Reshaping a nanobody against an Ammoniphilus GAF domain

The surface in question, on a GAF domain-containing protein from Ammoniphilus, is made of a strand, a loop and the helix that follows the loop. It mixes hydrophobic side chains with charged and polar ones. The binder is a nanobody (VHH) of 113 residues.

Target sequence: MSMAADIVTLELIAAVHQVTEVDQTTYDHLVHRLQNQVAHFDWVGIYLLDSLNEYDLKASSGDQMPESIARKAILQVPITSSCEEVLGRITVTSKTAIAFDESDYTSLEALAYEIGKKVEQSLKNHQ

Starting nanobody: DVQLVESGGGLVQPGGSLRLSCAASESLSSIRMMAWYRQGPGEQRELVAVILTTGSTQYADSVKGRFTISRDNAKNMVYLLMSNLRPEDTAVYYCNRRGGGPWGQGTQVTVSS

Structure prediction before any mutation:
């Protein structure tokens, strides 16, 4: 059944805290849980910026992002460093027009912040 | 509470354009999602367009491609540019945060030949 985004993201934040670095298994877990548990999240993707400052898709809850004809709403939140530099983004789409409310946005923003802390630490560790 | 004053409505012919304005009494920078709603004769108030502080937008199917929502956080303004207006767009238009709150008086848009 559908769960509220704030509940799902709290569980996922806990999962992110349990890992030293966010690996592929963790990224896959995040996108699949968001898509499976939040009914109006029809596709979820997590992107990180690469060395050329281009977005690289790290994980998605299905195939490619739905074509614009099949998706009616998009919500994007940045994944940021402790200095608020953009490291990536979380993108969610819906087949429902005007699907996303403020709780969806703030929940994803909180998750993106926790991912950003782990990504920043990983970057510093591998310099 | 934020007080909201809508303006810019009027009588236009089908195919015409109007630009609605919404002036807020408080800073919009803390309101993540602002919206335009409309209420037609005998209808319930319905959501028309949503804009986030970041500029991302969402539109009802009935207006997508014809209406453009925008916001100017520095001026505490939200706008709705309506083009290719149809008689079914006739309504009182309101702005508010996504999710509602105290409503202004709205601004009447009438599309009639």
């Amino acid at each position: 059944m559908s769960m509220a985004a704030d509940i799902v993201t709290l569980e996922l934040i806990a999962a992110v805290h349990q890992v030293t670095e966010v690996d592929q298994t963790t990224y896959d877990h995040l996108v699949h849980r968001l898509q499976n548990q939040v009914a109006h999240f029809d596709w979820v993707g997590i992107y990180l910026l690469d060395s050329l400052n281009e977005y690289d898709l790290k994980a998605s809850s299905g195939d490619q992002m739905p074509e614009s004809i099949a998706r009616k709403a998009i919500l994007q939140v940045p994944i940021t460093s402790s200095c608020e530099e953009v490291l990536g983004r979380i993108t969610v789409t819906s087949k429902t027009a005007i699907a996303f409310d403020e709780s969806d946005y703030t929940s994803l923003e909180a998750l993106a912040y926790e991912i950003g802390k782990k990504v920043e630490q990983s970057l510093k560790n591998h310099q | 509470d934020v007080q909201l004053v809508e303006s810019g409505g009027g009588l236009v012919q089908p195919g015409g354009s109007l630009r609605l304005s919404c002036a807020a009494s408080e800073s919009l920078s803390s309101i993540r999602m602002m919206a335009w709603y409309r209420q037609g004769p005998g209808e319930q108030r319905e959501l028309v367009a949503v804009i986030l502080t970041t500029g991302s937008t969402q539109y009802a199917d009935s207006v997508k491609g014809r209406f453009t929502i925008s916001r100017d956080n520095a001026k505490n303004m939200v706008y709705l540019l309506m083009s290719n207006l149809r008689p079914e767009d006739t309504a009182v238009y309101y702005c508010n945060r996504r999710g509602g709150g105290p409503w202004g008086q709205g601004t009447q848009v009438t599309v009639s030949s």

Numbering runs sequentially along each chain and follows no antibody convention. On the target, the strand runs from R71 to Q76, the loop from A97 to D101, and the helix presents E102, Y105, T106 and E109. Nothing here is measured: every structure and every effect on binding is computed.

Each candidate is built on the current lead and compared with it, and swaps always refer to the binder. The first lead is the starting nanobody, for which the model finds no reliable placement on the target.

1. Introduce S29A+L52F and what you get is a predicted decline in binding. The CDR1 swap removes a hydroxyl, and the CDR2 swap replaces a branched aliphatic side chain with an aromatic ring. Neither version docks convincingly, so there are no contacts to explain the decline. The starting nanobody remains the current lead.

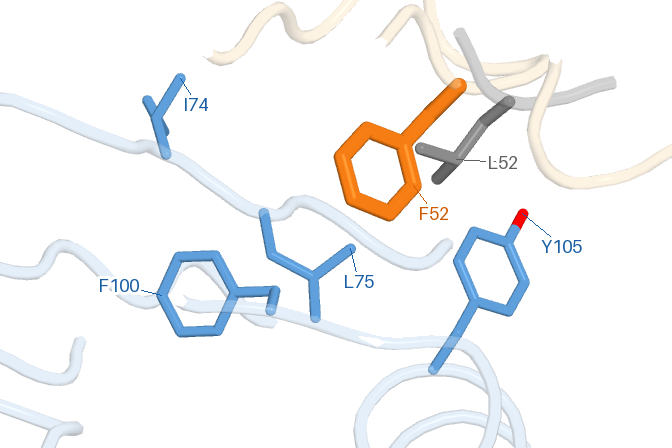
L52F near target I74, L75, F100 and Y105, with the old side chain in gray, the new one in orange and target residues in blue. The close-ups each come from a single predicted structure, whose polar contacts are dashed; only those that persist from model to model count as bonds in the text.

2. For Y59M+R98L, the computed effect on binding is unfavorable. CDR2 trades a ring for a flexible thioether, and CDR3 loses a positive charge. Both positions become more purely hydrophobic, yet the binder finds no definite seat, and the pair is dropped.

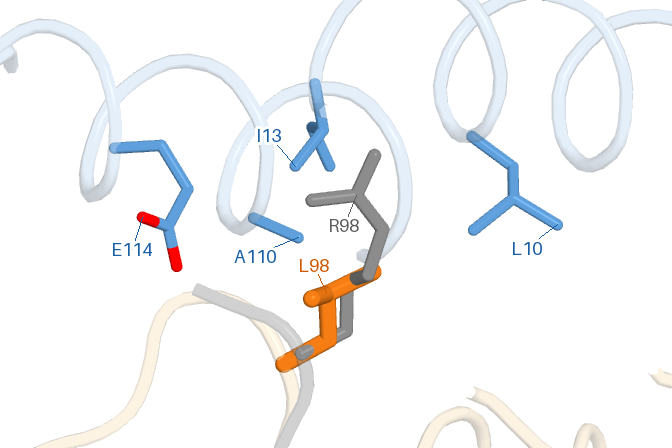
R98L near target L10, I13, A110 and E114, with the old binder laid onto the new pose.

3. Following T54S+Q58H+Y59Q, the binder is expected to bind more weakly. All three swaps lie in CDR2 and keep polar groups while changing their size and shape. The placement stays uncertain, so the cost cannot be assigned to any of them.

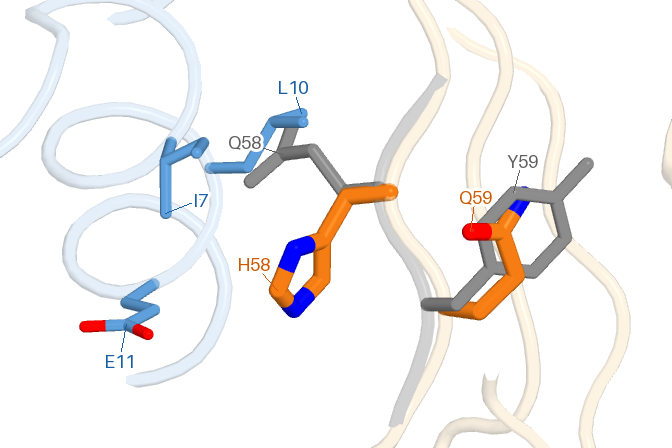
Q58H+Y59Q near target I7, L10 and E11, with the old binder laid onto the new pose.

4. With R32Y+L52F+T54L present, the binder's predicted hold loosens. CDR1 gives up a charge for a ring, and CDR2 gains hydrophobic bulk. Such side chains generally help when they have a matching surface to bury against, and no dependable fit emerges here.

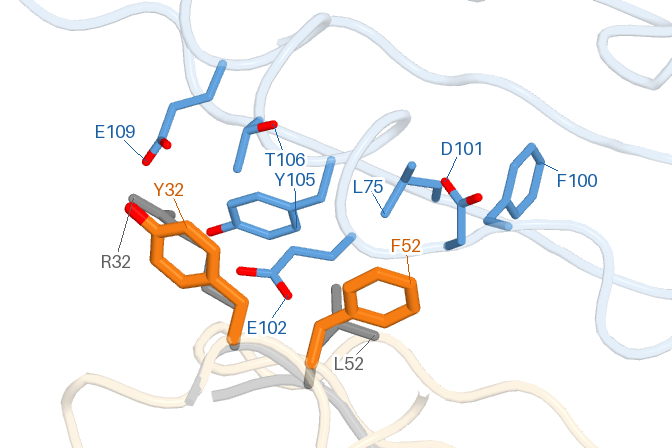
R32Y+L52F near target L75, F100, D101, E102, Y105, T106 and E109.

5. Introduce R32A+L52K+R98P and modelled binding declines. Arginines leave CDR1 and CDR3, a lysine replaces a hydrophobic residue in CDR2, and proline constrains the CDR3 backbone. With the docking still unresolved, the charge and backbone effects cannot be separated.

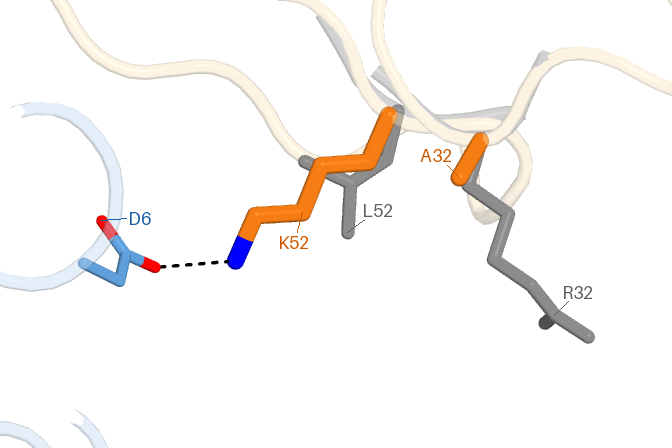
R32A+L52K near target D6, with the old binder laid onto the new pose.

6. The predicted effect of T54S+Q58E+G100R is unfavorable. CDR2 loses a methyl group and turns an amide into an acid, while a flexible CDR3 glycine becomes a long cation. No trustworthy salt bridge can be read from the model, and the current lead is unchanged.

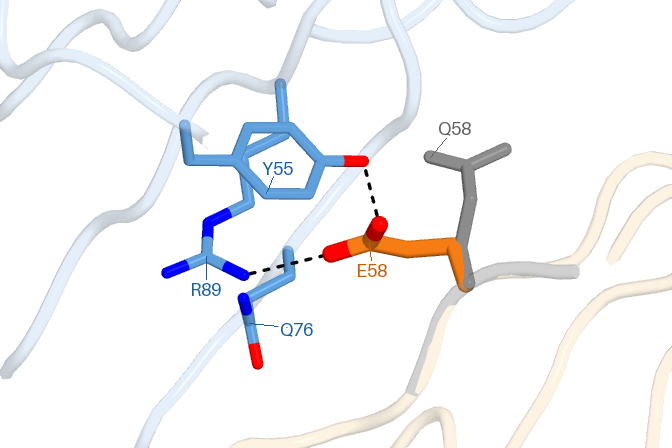
Q58E near target Y55, Q76 and R89, with the old binder laid onto the new pose.

7. Following L52I+Y59R+R98K, computed binding is weaker. The swaps at binder positions 52 and 98 are conservative, whereas Y59R exchanges a CDR2 ring for a charge. It is tempting to blame the most drastic change, but nothing isolates it and the pose is unreliable.

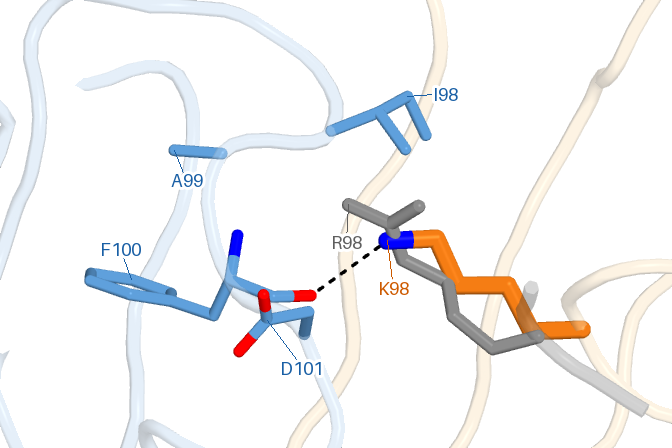
R98K near target I98, A99, F100 and D101.

8. Given R32N+L52F+R98L, the hold on the target is expected to loosen. This removes a positive charge from both CDR1 and CDR3 and again tries phenylalanine in CDR2. The binder remains unsettled. So far L52F has always come with other swaps, which leaves its own effect unknown.

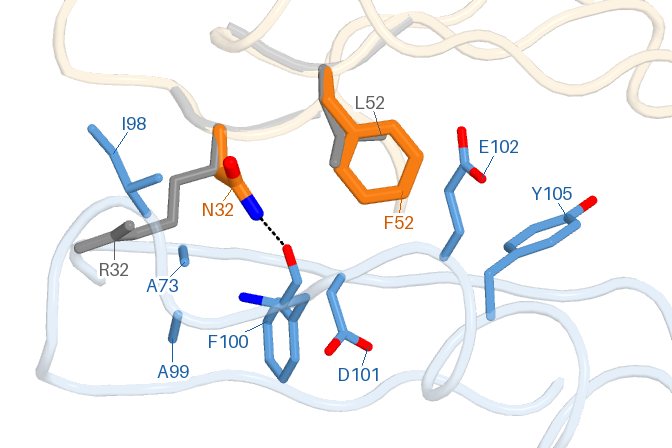
R32N+L52F near target A73, I98, F100, E102 and Y105, with the old binder laid onto the new pose.

9. Introduce G100R+G101S and the prediction is a decline in binding. Adjacent CDR3 glycines gain side chains, which narrows the backbone conformations open to the loop. That could matter, though there is no credible complex in which to check it.

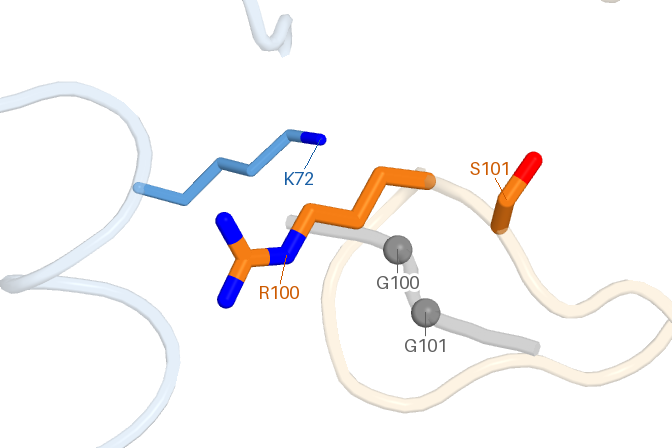
G100R+G101S near target K72, with the old binder laid onto the new pose.

10. For R32W+Y59R, the modelled effect is unfavorable. CDR1 exchanges a cation for a large ring and CDR2 does roughly the reverse, so net charge is preserved. Rearranging these groups yields no well-defined interface, and the swaps are discarded.

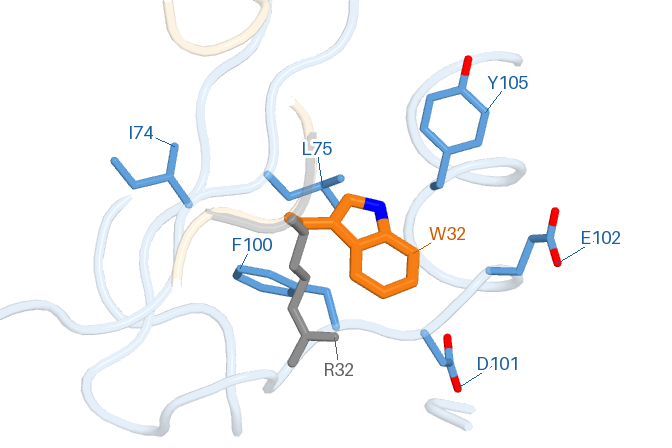
R32W near target I74, L75, F100, D101, E102 and Y105, with the old binder laid onto the new pose.

11. Following R32Y+V50L+R98K, the binder is predicted to bind more weakly. CDR1 again receives tyrosine, the hydrophobic residue at the start of CDR2 grows longer, and CDR3 keeps its charge. Its position on the target is too uncertain to offer a reason.

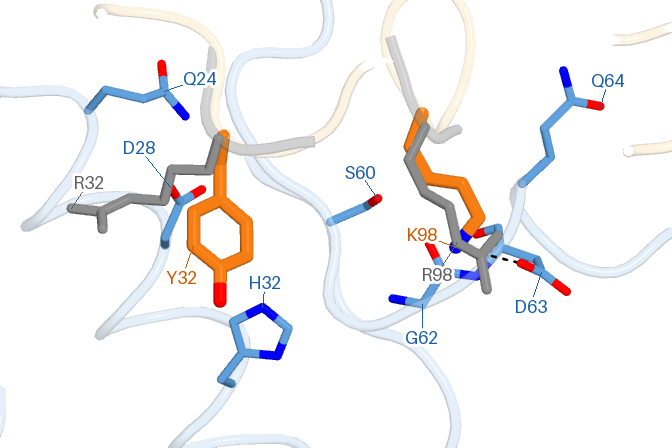
R32Y+R98K near target Q24, D28, H32 and D63, with the old binder laid onto the new pose.

12. With R32S+Q58A in place, the computed hold loosens. Both swaps shorten long polar side chains, in CDR1 and CDR2 respectively, reducing their reach and hydrogen-bonding capacity. Any lost contact is conjecture, since neither design has a settled pose.

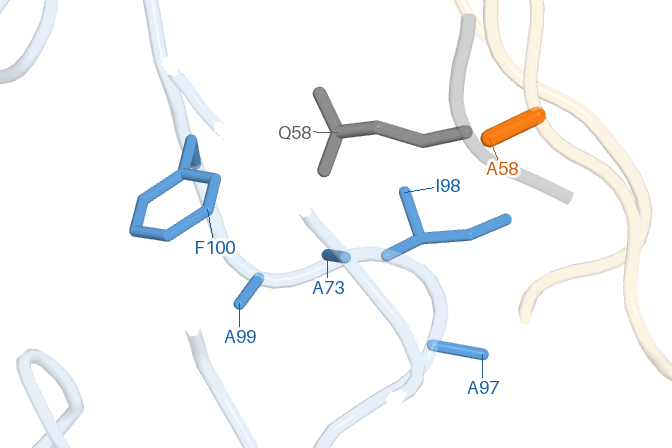
Q58A near target A73, A97, I98, A99 and F100.

13. Introduce L52R+Y59F+R98K and expected binding declines. CDR2 gains a charge in place of leucine and loses a tyrosine hydroxyl, while CDR3 trades one cation for another. The docking is again ambiguous, and the starting nanobody is still the current lead.

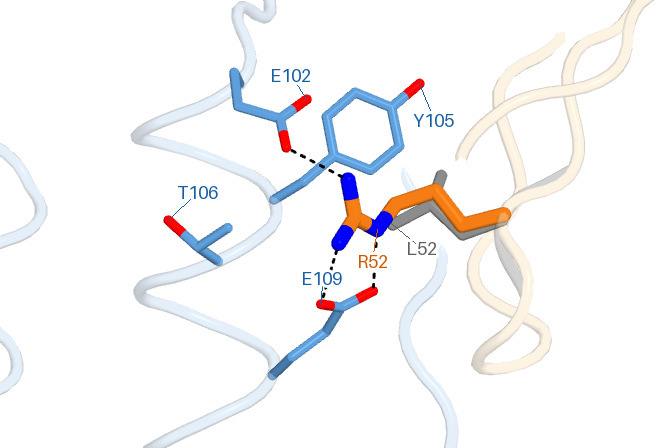
L52R near target E102, Y105, T106 and E109, with the old binder laid onto the new pose.

14. The predicted effect of L52F+G55Y+G100H is favorable, and the binder now has a pose that can be read. Its F52, in CDR2, rests against target L75, F100, D101 and Y105. A phenyl ring suits this junction of strand, loop and helix, where it can bury itself among aliphatic and aromatic neighbors. Binder Y55 in CDR2 and H100 in CDR3 make no persistent contact, although replacing glycines may influence loop shape. F52 looks like the direct contributor, but it also appears in candidates 1, 4 and 8, which fare worse, so it cannot take the credit alone. All three swaps enter the current lead.

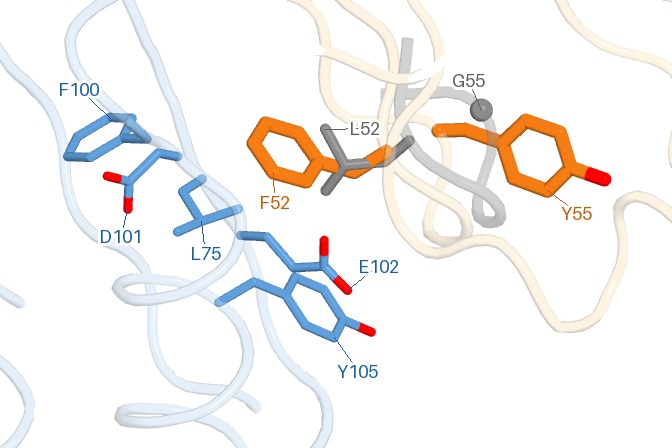
L52F+G55Y near target L75, F100, D101, E102 and Y105.

15. Following F52Y+T57P+Y59V, modelled binding is far weaker and the defined pose is gone. In the current lead, binder F52 sits in its largely hydrophobic patch, T57 grazes target I74, and Y59 brushes target A97 and I98. Tyrosine adds a hydroxyl that may be hard to accommodate in that patch. Proline removes a backbone NH and could distort CDR2, while valine shortens the reach toward the target loop. Any of these might contribute, and none is kept.

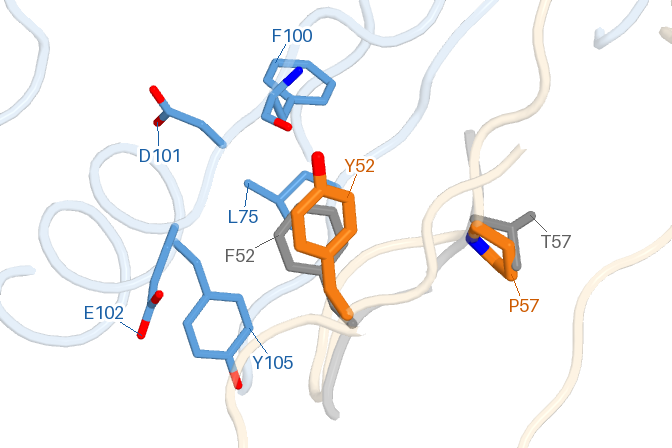
F52Y+T57P near target L75, F100, D101, E102 and Y105, with the variant laid onto the earlier design's pose.

16. With F52N+T57Y+R98W present, the predicted hold loosens, and again the placement becomes unreliable. Asparagine is small and polar, a poor chemical substitute for the ring against target L75, F100 and Y105. Tyrosine adds bulk where binder T57 only just reaches target I74. In CDR3, tryptophan replaces an arginine that hydrogen-bonds to the backbone of target F100. This candidate and the previous one both suggest keeping F52, though neither changes it alone. The current lead stands.

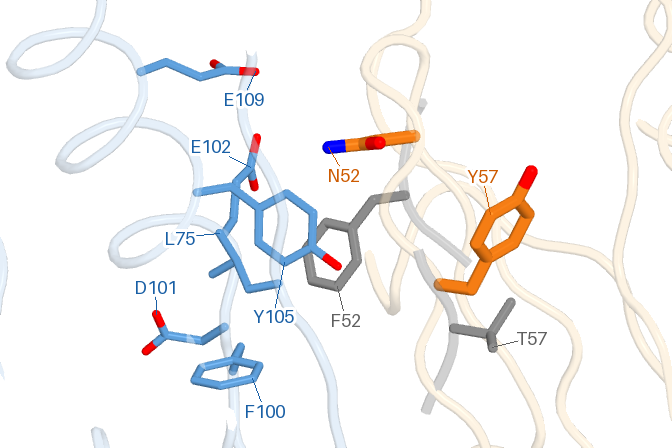
F52N+T57Y near target L75, F100, D101, E102, Y105 and E109.

17. Introduce R32K+T54E and what you get is a large predicted improvement in binding. In CDR1, K32 does what the arginine did, lying against target E102, Y105 and T106 and forming a salt bridge with E109. A long cationic side chain fits well along this acidic helix face. In CDR2, T54 had hydrogen-bonded to the backbone of target Q76 and leaned on Y105, whereas E54 has no lasting contact. Meanwhile, binder F52 now reaches target E102 as well. The binder may have settled a little differently, but these contacts do not explain the size of the gain. Both swaps join the current lead.

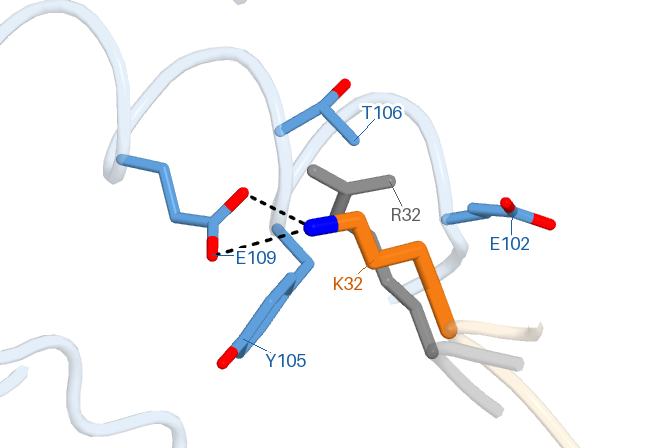
R32K near target E102, Y105, T106 and E109.

18. For S30T+T57K+R98P, the computed effect is favorable. Binder position 30 in CDR1 has no stable contact before or after, and K57 in CDR2 skims target I74 just as threonine did. In CDR3, R98 no longer holds its backbone hydrogen bond in the current lead, and P98 makes no regular contact either. Binder F52 actually loses its contact with target E102, so the contacts do not account for the improvement. Proline might steady CDR3, although the same swap is part of the weaker candidate 5, in a different background. All three swaps are carried forward.

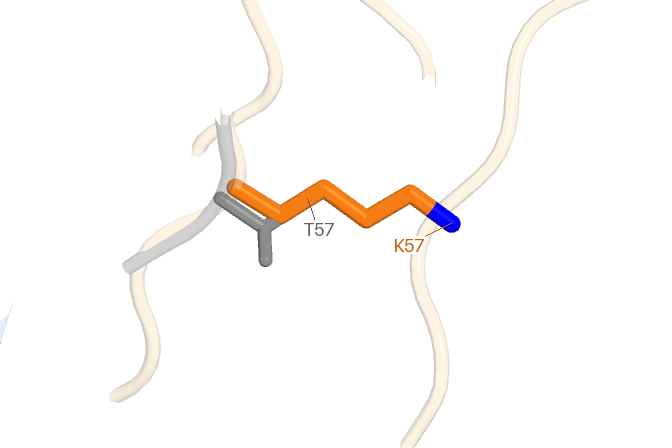
T57K, with no target residue close enough to be drawn.

19. Following K32Y+K57N+R97Y, the binder is expected to bind far more weakly. In CDR1, Y32 keeps the contacts with target E102 and Y105 and adds T106, but cannot replace the salt bridge from K32 to E109. In CDR3, R97 had paired with target E102, and Y97 finds no consistent partner. There are local gains in CDR2: N57 makes a main-chain hydrogen bond with the backbone of target I74, and binder V50 now meets target I98. The likeliest reading is that these cannot offset the lost charge pairing with the helix, though the swaps are not tested separately. The current lead is retained.

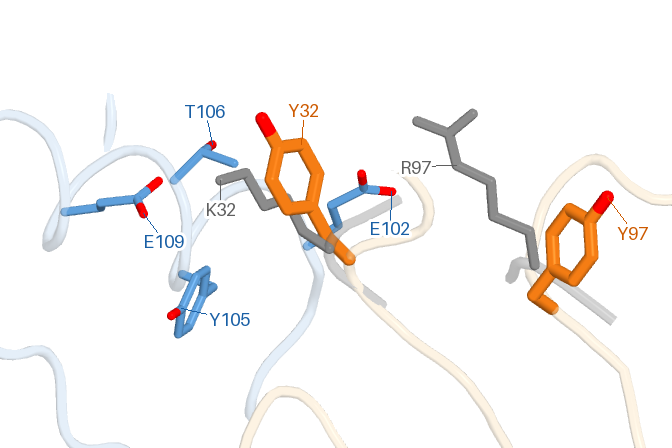
K32Y+R97Y near target E102, Y105, T106 and E109.

The best design overall is candidate 18, which carries S30T+R32K+L52F+T54E+G55Y+T57K+R98P+G100H. Its predicted binding is far better than that of the starting nanobody, and the modelled interface is of moderate confidence.

Final nanobody: DVQLVESGGGLVQPGGSLRLSCAASESLSTIKMMAWYRQGPGEQRELVAVIFTEYSKQYADSVKGRFTISRDNAKNMVYLLMSNLRPEDTAVYYCNRPGHGPWGQGTQVTVSS

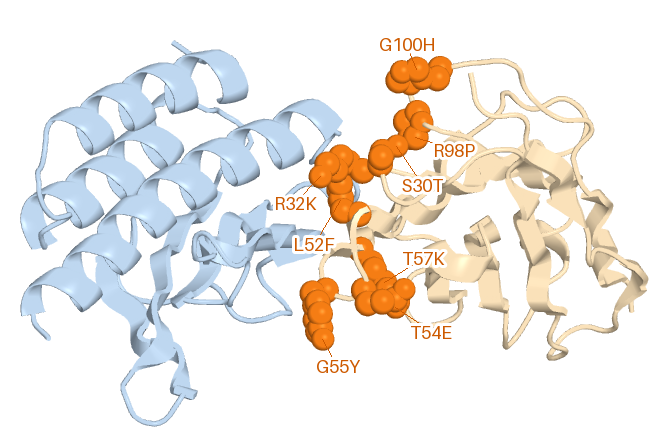
The whole final complex, with the target in pale blue, the binder in pale orange and the side chains that differ from the start as orange spheres.

The predictions favor a binder that combines a hydrophobic center with positive charges facing the helix. At the center, phenylalanine at binder position 52 covers target L75, F100, D101 and Y105. Along the helix, position 32 calls for a long cation to reach target E109, with lysine in the best design. Arginine at binder position 97 pairs with target E102, and binder M33 lies against target D101 and E102.

The target's strand and loop offer backbone hydrogen bonds and further hydrophobic surface, both met by residues present from the start. Binder S56 contacts target L75 and bonds to the backbone of Q76. Binder Q58 lies over target A73, I98 and F100 and bonds to the backbone of A99 and F100, so small or amide-bearing polar side chains appear to suit these two positions. The framework also takes part: binder L47 meets target I98, D61 forms a salt bridge with target K72, and K64 bonds to the backbone of that same lysine.

The predictions argue against exchanging the cations at binder positions 32 and 97 for aromatic rings, putting a more polar residue at 52, or combining that change with proline or a bulky ring at 57. Because every candidate changes several residues at once, these preferences remain inferences from swaps made together.